# Reading a minibinder interface on Halococcus DsbA, mutation by mutation

The surface our binder covered was a mostly helical face of the DsbA oxidoreductase from Halococcus, where charged side chains lay beside a nonpolar patch. Every structure and effect I describe came from computer prediction, and none was measured.

Target sequence: MTEYVDYSCPHCRDYALNTFPQIRREFVASGAVRYVHHDFPIPVNDWSRPAANAAREVQRLGGDQAMFAYTVALFRRQDDFSHGLFKDLAAELNANIDGEKVRQAAKTGAYCKLLNAEAKQASDRGVSATPTVYVNEEKLEAPSANSLIDAIEKAQ

Starting binder, 73 residues: QQVYIVVLDDGLDVLFNKPIPPELNRKFYESAKTDEGLEEVYELLKEYFSEEEAKAIYEQAKKALERYLKLQQ

The two are predicted to dock like this:
């Protein structure tokens, strides 16, 4: 299962907060389904790439689960994006994560090569909207929980 | 080990560093909305973790529940 994400996209926020948590609980947390996060800043706005850089720095500093938790925190505060917010959310998440490093990664575009490569891979695959979710080769755009569950169960 | 407890509008979700049966995550989400429900979750955690690990997760969940309840008010 691969999700293509822009952190400034309102539909990505809705998916992350209202759809994906059930899928994560039922299939991803057990290891029944492998989940892959894929950055695809369209961008929706000027914060799309800074937010993606912040999240990748959280991943480097705290691992994949830190990044997943940070993603939820970002989407809950989507209307309030700032470099200061990226720092504060990271520090609140885990005292061992240096929020200033997260802020600097967002400011400098520390992961620009990774983001460019992922955007190209997404475009080459025919991804043109966010959120886009693949269950194996089945493409789902802004899916409901029920449509995802159906696709996952058919793929098992 | 490090867990992350995610505060959603309709409950708490937990990210474990190891594969976890859906039943535990489901119970956490459904029941850890009150102090009483969290105690039920703590008893279930002891079935999957050592007493030390279950207690550490429980203490993090108590802090997350306080934040969740404040957001509901």
């Amino acid at each position: 299962m691969t999700e293509y994400v822009d952190y400034s996209c309102p539909h990505c926020r809705d998916y992350a907060l209202n759809t994906f948590p059930q899928i994560r609980r039922e299939f991803v947390a057990s290891g029944a389904v492998r989940y892959v996060h894929h950055d695809f800043p369209i961008p929706v706005n000027d914060w799309s790439r800074p937010a993606a850089n912040a999240a990748r720095e959280v991943q480097r500093l705290g691992g994949d689960q830190a990044m997943f938790a940070y993603t939820v925190a970002l989407f809950r505060r989507q209307d309030d994006f700032s470099h200061g917010l990226f720092k504060d959310l990271a520090a609140e998440l885990n005292a061992n994560i240096d929020g200033e490093k997260v802020r600097q990664a967002a400011k400098t575009g520390a992961y620009c090569k990774l983001l460019n490569a992922e955007a190209k891979q997404a475009s080459d695959r025919g991804v043109s909207a966010t959120p886009t979710v693949y269950v194996n080769e089945e493409k789902l755009e802004a899916p409901s929980a029920n449509s995802l569950i159906d696709a996952i169960e058919k793929a098992q | 080990q490090q867990v992350y407890i995610v505060v959603l509008d309709d409950g708490l979700d937990v990210l474990f560093n190891k594969p976890i049966p859906p039943e535990l995550n489901r119970k956490f989400y459904e029941s850890a909305k009150t102090d009483e429900g969290l105690e039920e979750v703590y008893e279930l955690l002891k079935e999957y973790f050592s007493e030390e690990e279950a207690k550490a997760i429980y203490e993090q969940a108590k802090k997350a529940l306080e934040r969740y309840l404040k957001l509901q008010q």

The binder's first strand laid Tyr4 and Val6 across the target's nonpolar patch around Ala69. Its second strand brought Asp13 to the target's Arg24 and Arg25, and the following loop and helix reached the target's Glu26, Ala29 and Ser30. Each mutant was compared with the reference, meaning the best design up to that point.

## L8I + D13E

Carrying L8I + D13E, the binder was predicted to bind far less readily. In the first strand, Leu8 had rested on the target's Pro21; in the second, Asp13 had formed salt bridges with the target's Arg24 and Arg25. Both mutations looked conservative, yet no reliable pose emerged. Branching or reach may have mattered, but I could not separate them.

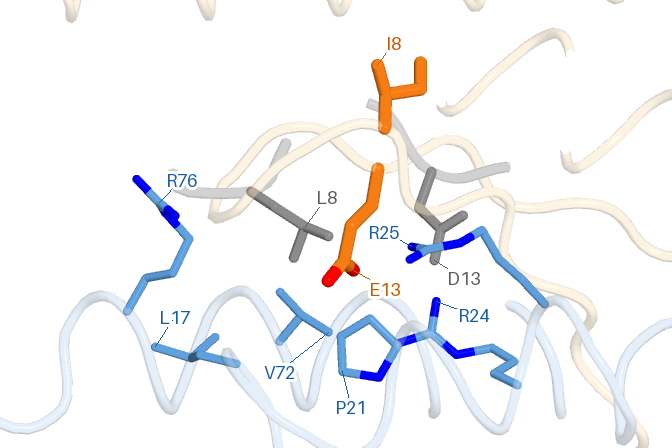
L8I + D13E on the earlier pose, near the target's Pro21, Arg24 and Arg25, with old side chains gray, new ones orange and target residues blue. Dashes in these pictures mark polar contacts in a single prediction; the text follows the consensus of the predictions, so the two can differ.

## V6G + I20L

With V6G + I20L installed, the modelled binder proved far inferior, and its placement became uncertain. Val6 had covered the target's Ala69 and Val72, while loop residue Ile20 had made backbone hydrogen bonds to the target's Ala29 and Ser30. Glycine removes a nonpolar side chain and tends to loosen a strand, a plausible cause, though I20L may have contributed.

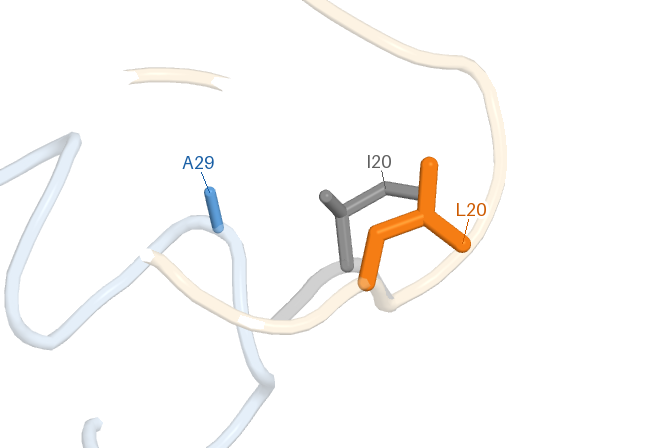
I20L beside the target's Ala29.

## L15M + N25F

Consider L15M + N25F: predicted affinity fell steeply. In the second strand, Met15 kept leucine's contacts with the target's Arg24, Phe68 and Ala69 but lost Gln65. In the first helix, Phe25 lay against the target's Ala29, whereas Asn25 had met its Arg25. Hydrogen bonds from the binder's Tyr4 to Asn94 and its Phe16 backbone to Gln65 also vanished, suggesting a disturbance beyond the mutated sites.

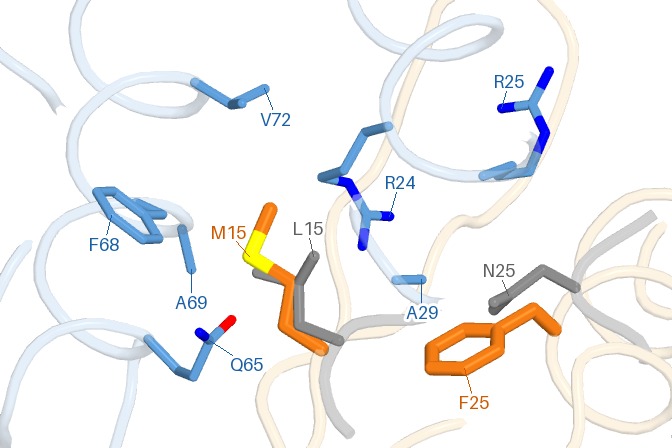
L15M + N25F among the target's Arg24, Arg25, Ala29, Gln65, Phe68 and Ala69.

## Y4K + N17D

Given Y4K + N17D, the binder was expected to engage much less readily. Tyr4 had spread over the target's Gln65, Ala66, Ala69 and Leu93 and hydrogen-bonded to its Asn94; loop residue Asn17 had only grazed Gln65. The mutant had no dependable pose. I suspected the exchange of a broad ring for a flexible, charged chain, although the mutations came together.

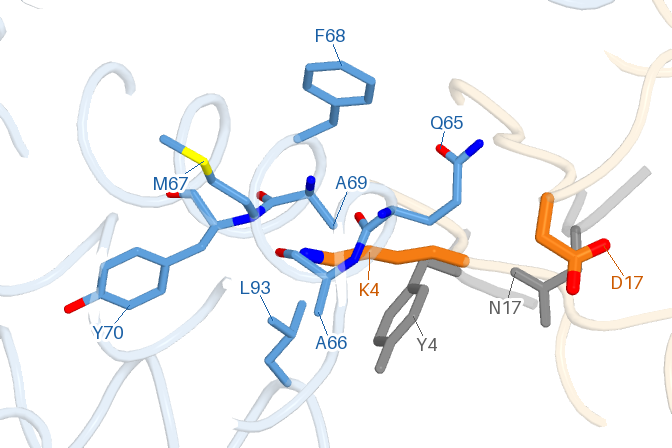
Y4K + N17D on the earlier pose, near the target's Gln65, Ala66, Ala69 and Leu93.

## Y4W + L15R

With Y4W + L15R in place, the prediction was for a much poorer binder, with no trustworthy placement. Tyr4 and Leu15 had shared the target's Gln65 and Ala69. Tryptophan might have crowded that patch, and arginine would have brought positive charge beside the target's Arg24. Either could have been responsible.

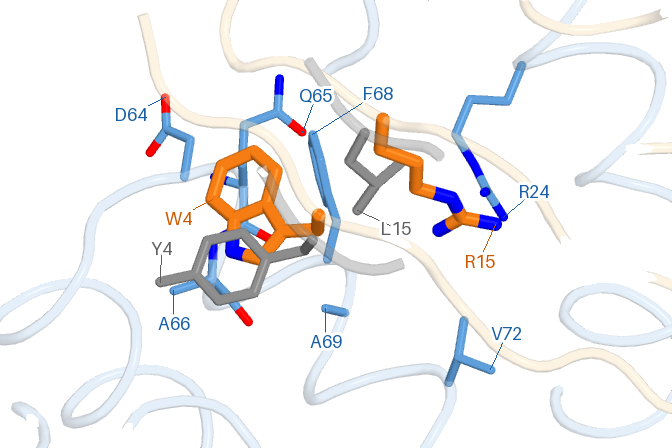
Y4W + L15R on the earlier pose, near the target's Arg24, Gln65, Phe68 and Ala69.

## Y4I

Take Y4I alone: computed affinity was lowered. Ile4 still touched the target's Gln65 and Ala66, but lost Ala69, Leu93 and the hydrogen bond to Asn94. New hydrogen bonds, from the binder's Asn25 to Arg24 and its Gln60 to Asn94, did not make up the difference. I inferred that being nonpolar was insufficient here, and that tyrosine's reach and hydroxyl mattered.

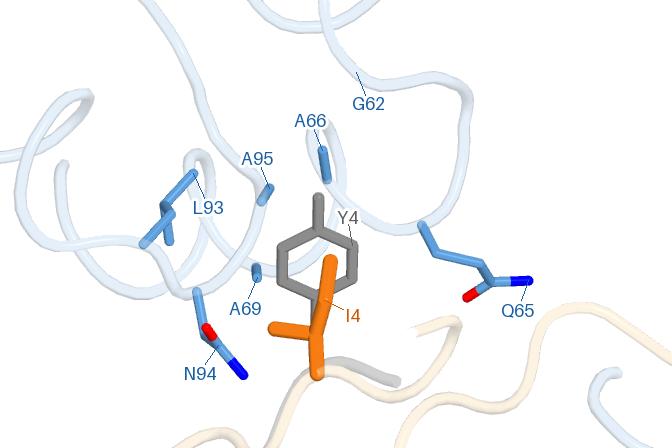
Y4I beside the target's Gln65, Ala66, Ala69, Leu93 and Asn94.

## F16R + Y29W

Bearing F16R + Y29W, the binder was predicted to hold the target far less readily. Phe16, in the second strand, had offered a backbone hydrogen bond to the target's Gln65, and Tyr29, in the first helix, had leaned on the target's Arg25. With no credible pose for the mutant, the contacts could not tell me whether added charge or a larger ring was at fault.

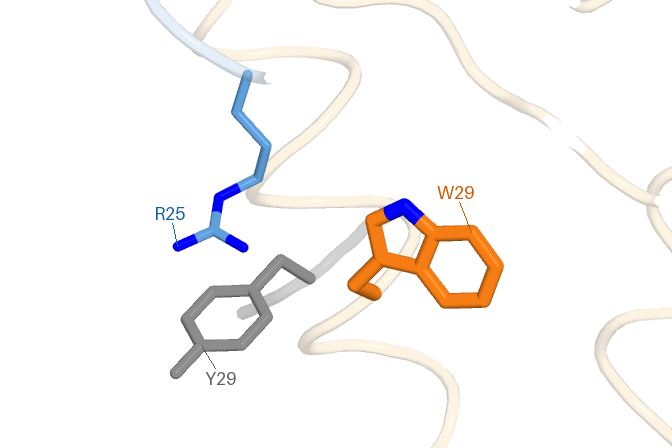
Y29W on the earlier pose, beside the target's Arg25.

## Y4E + L8F

With Y4E + L8F, the modelled binder came out far weaker and could not be placed reliably. Glutamate put a charge where Tyr4 had covered the target's Ala69 and Leu93, while phenylalanine added bulk where Leu8 had met its Pro21. Both were plausible misfits along the same strand.

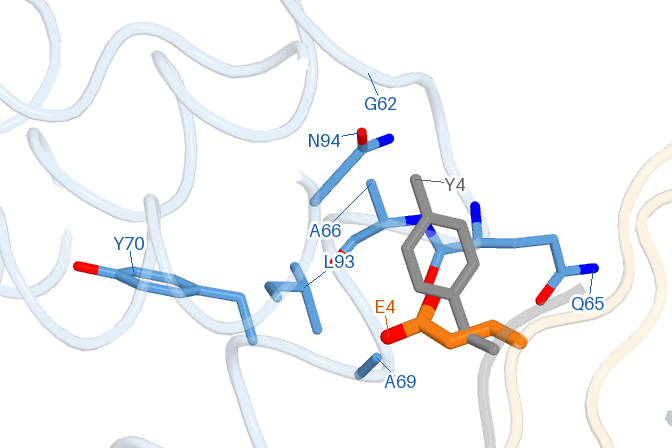
Y4E on the earlier pose, near the target's Ala66, Ala69, Leu93 and Asn94.

## F16L

Now consider F16L: predicted affinity rose, and this mutant became the reference. Leu16 only brushed the target's Gln65, losing the earlier backbone hydrogen bond, while the binder's Gln2 gained one to the backbone of the target's Gly62. The smaller side chain perhaps let the strands settle differently, but its own contacts did not explain the gain.

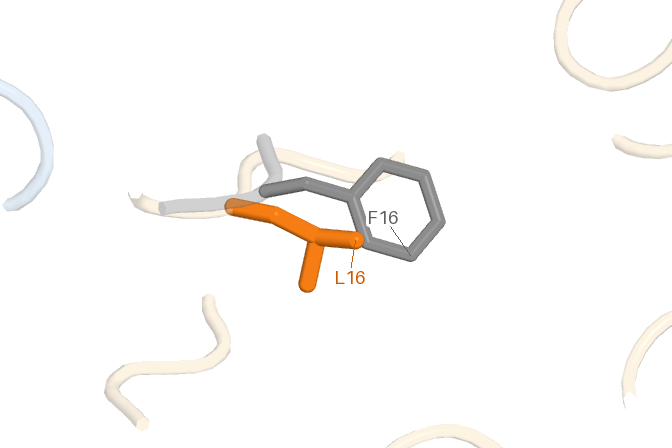
F16L, with no target residue close enough to be drawn.

## L15V + K55E

Carrying L15V + K55E, the binder was expected to bind more readily, and both mutations joined F16L in the reference. Val15 kept the target's Arg24, Gln65 and Phe68 but gave up Ala69. Position 55, in the third helix, had no lasting target contact before or after. Valine favors strands, which may have helped, though this pair alone could not assign the credit.

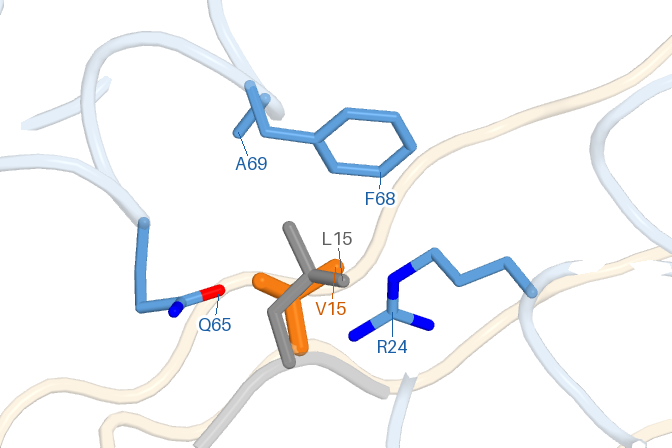
L15V beside the target's Arg24, Gln65, Phe68 and Ala69.

## L8K

With L8K installed, the binder was predicted to be far inferior, and no convincing pose remained. Leu8 had sat against the nonpolar ring of the target's Pro21. Lysine probably suited that spot poorly, bringing positive charge to a face already bearing Arg25 and Arg76.

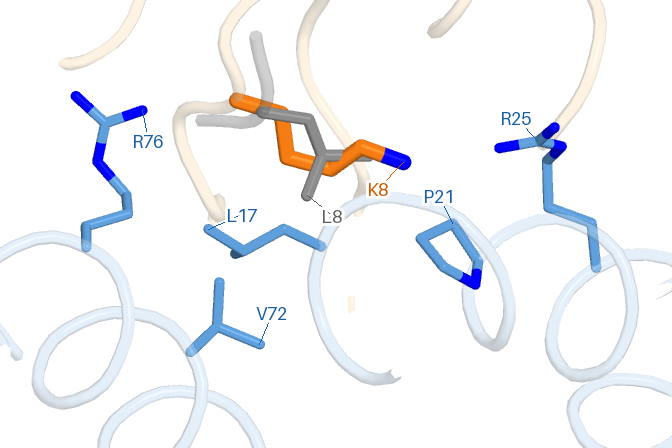
L8K near the target's Leu17, Pro21, Arg25, Val72 and Arg76.

## V15L

Consider the reversal V15L: computed affinity dropped. Leu15 regained the target's Ala69 while retaining Arg24, Gln65 and Phe68, and the binder's Asp13 recovered a salt bridge to Arg24. So more contacts did not mean a better design. Because Glu55 stayed, this mutant isolated a preference for valine, perhaps for its compact shape or its effect on the strand.

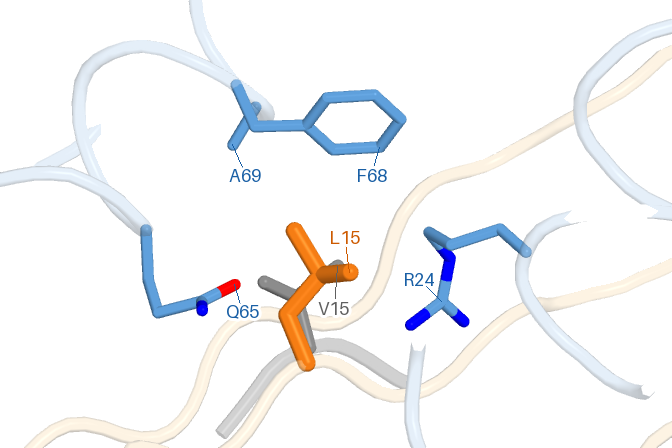
V15L beside the target's Arg24, Gln65, Phe68 and Ala69.

## D13I + V15T

Given D13I + V15T, the binder was predicted to bind much less readily and lacked a reliable pose. Isoleucine removed the charge that had paired Asp13 with the target's Arg25. Threonine kept roughly the shape of Val15 but introduced a hydroxyl near the target's Phe68. Either loss of complementarity could have counted.

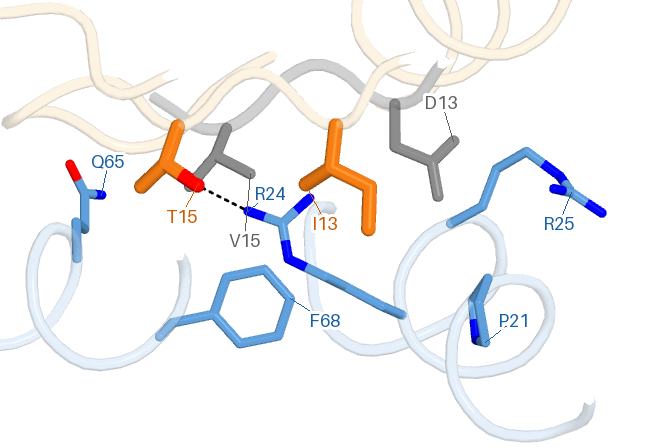
D13I + V15T near the target's Arg24, Arg25, Gln65 and Phe68.

## Y4F + V15L

With Y4F + V15L in place, the modelled binder was much worse, and its pose shifted. Phe4 left tyrosine's patch and merely skimmed the target's Gly31; Leu15 kept only Gln65. The binder's Gln2 and Val14 lost hydrogen bonds to the target's Gly62 and Arg24, and its Arg26 lost a salt bridge to Glu26. Since V15L alone had cost less, I inferred that tyrosine's hydroxyl helped hold the pose.

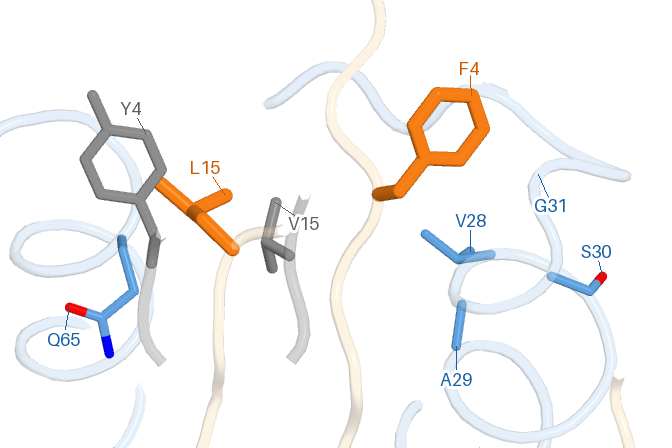
Y4F + V15L with the old binder laid onto the new pose, near the target's Ala29, Ser30, Gly31 and Gln65.

## D13P + K18L

Take D13P + K18L: expected affinity fell sharply, and the placement became uncertain. Asp13 had paired with the target's Arg25, whereas loop residue Lys18 had scarcely reached its Ala29. Proline removes both the charge and a backbone hydrogen-bond donor from the strand, making it the likelier, though unproven, cause.

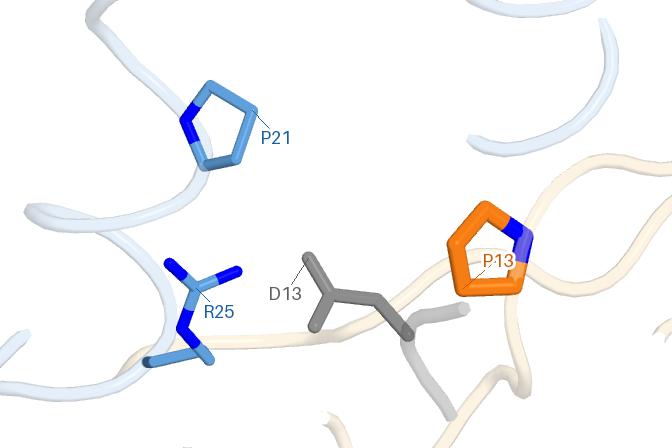
D13P on the earlier pose, near the target's Pro21 and Arg25.

## V7I + R67E

Bearing V7I + R67E, the binder was predicted to bind more readily, and this mutant became the reference. In the first strand, Val7 had made a backbone hydrogen bond to the target's Arg76; Ile7 rested against that residue instead. In the third helix, Arg67 had made no stable contact, but Glu67 formed a salt bridge with Arg76.

Meanwhile the binder's Asp9, the partner of Arg76 in the starting design, gained a salt bridge to the target's Arg13, contact with Leu17 and a hydrogen bond to Asn18. Better charge matching was a reasonable explanation, but neither mutation was tested alone.

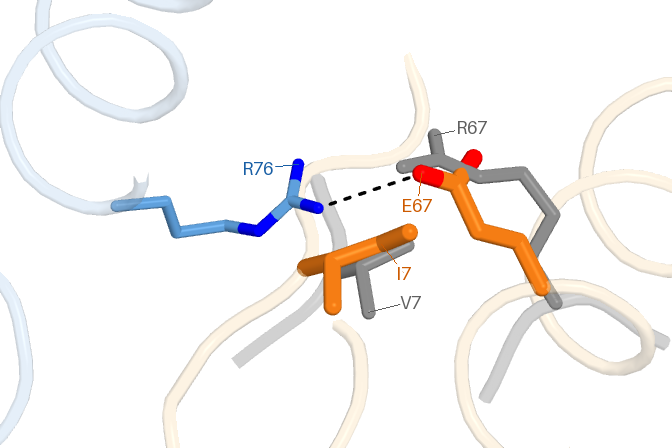
V7I + R67E beside the target's Arg76.

## I20R + R26S

With I20R + R26S installed, the prediction was for a far poorer binder. Arg20 kept the loop's backbone hydrogen bond to the target's Ala29 but lost the one to Ser30. In the first helix, Ser26 gave up arginine's salt bridge to the target's Glu26 and only grazed Arg25. The binder's Gln2 and Asn25 also lost hydrogen bonds to the target's backbone, so the pair apparently loosened a wide area.

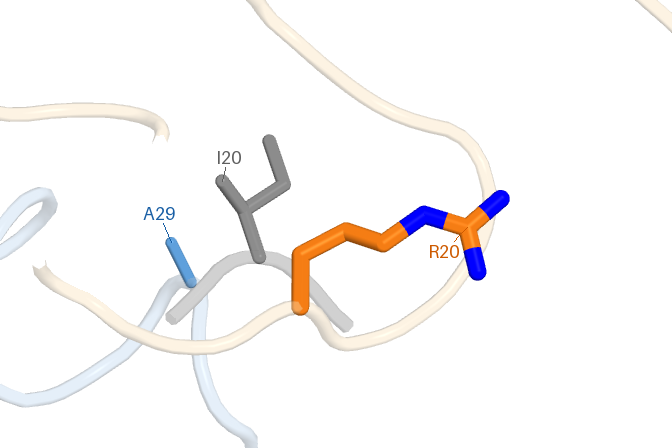
I20R beside the target's Ala29.

## What this target wanted

The best design combined V7I + L15V + F16L + K55E + R67E. It had a confidently modelled interface and was predicted to bind far better than the start.

Final binder: QQVYIVILDDGLDVVLNKPIPPELNRKFYESAKTDEGLEEVYELLKEYFSEEEAEAIYEQAKKALEEYLKLQQ

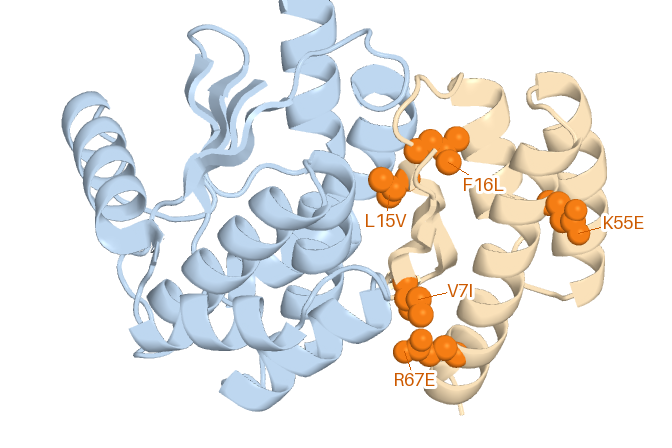
The final complex, with the target pale blue, the binder pale orange and side chains that differ from the start as orange spheres.

The predictions favored nonpolar side chains of particular shapes on the binder's strands: Tyr4 over the target's Ala69 and Leu93 with a hydrogen bond to Asn94, Leu8 on Pro21, and compact Val15 against Gln65 and Phe68. Leucine was preferred to phenylalanine at binder position 16, despite little direct contact.

Around that core, the favored design matched charges, setting the binder's Asp9, Asp13 and Glu67 against the target's Arg13, Arg25 and Arg76, and the binder's Arg26 against Glu26. It also had Val6 on the target's Ala69 and Val72, Ile7 on Arg76, and the Ile20 backbone bonded to Ala29 and Ser30. These preferences were less certain, since the positions were mutated only in pairs, or not at all for Asp9.

The predictions argued against replacing the binder's Tyr4, putting lysine at position 8 or lengthening Val15 to leucine. More tentatively, they discouraged glycine or proline in the contacting strands and any mutation that disturbed the charge pairs.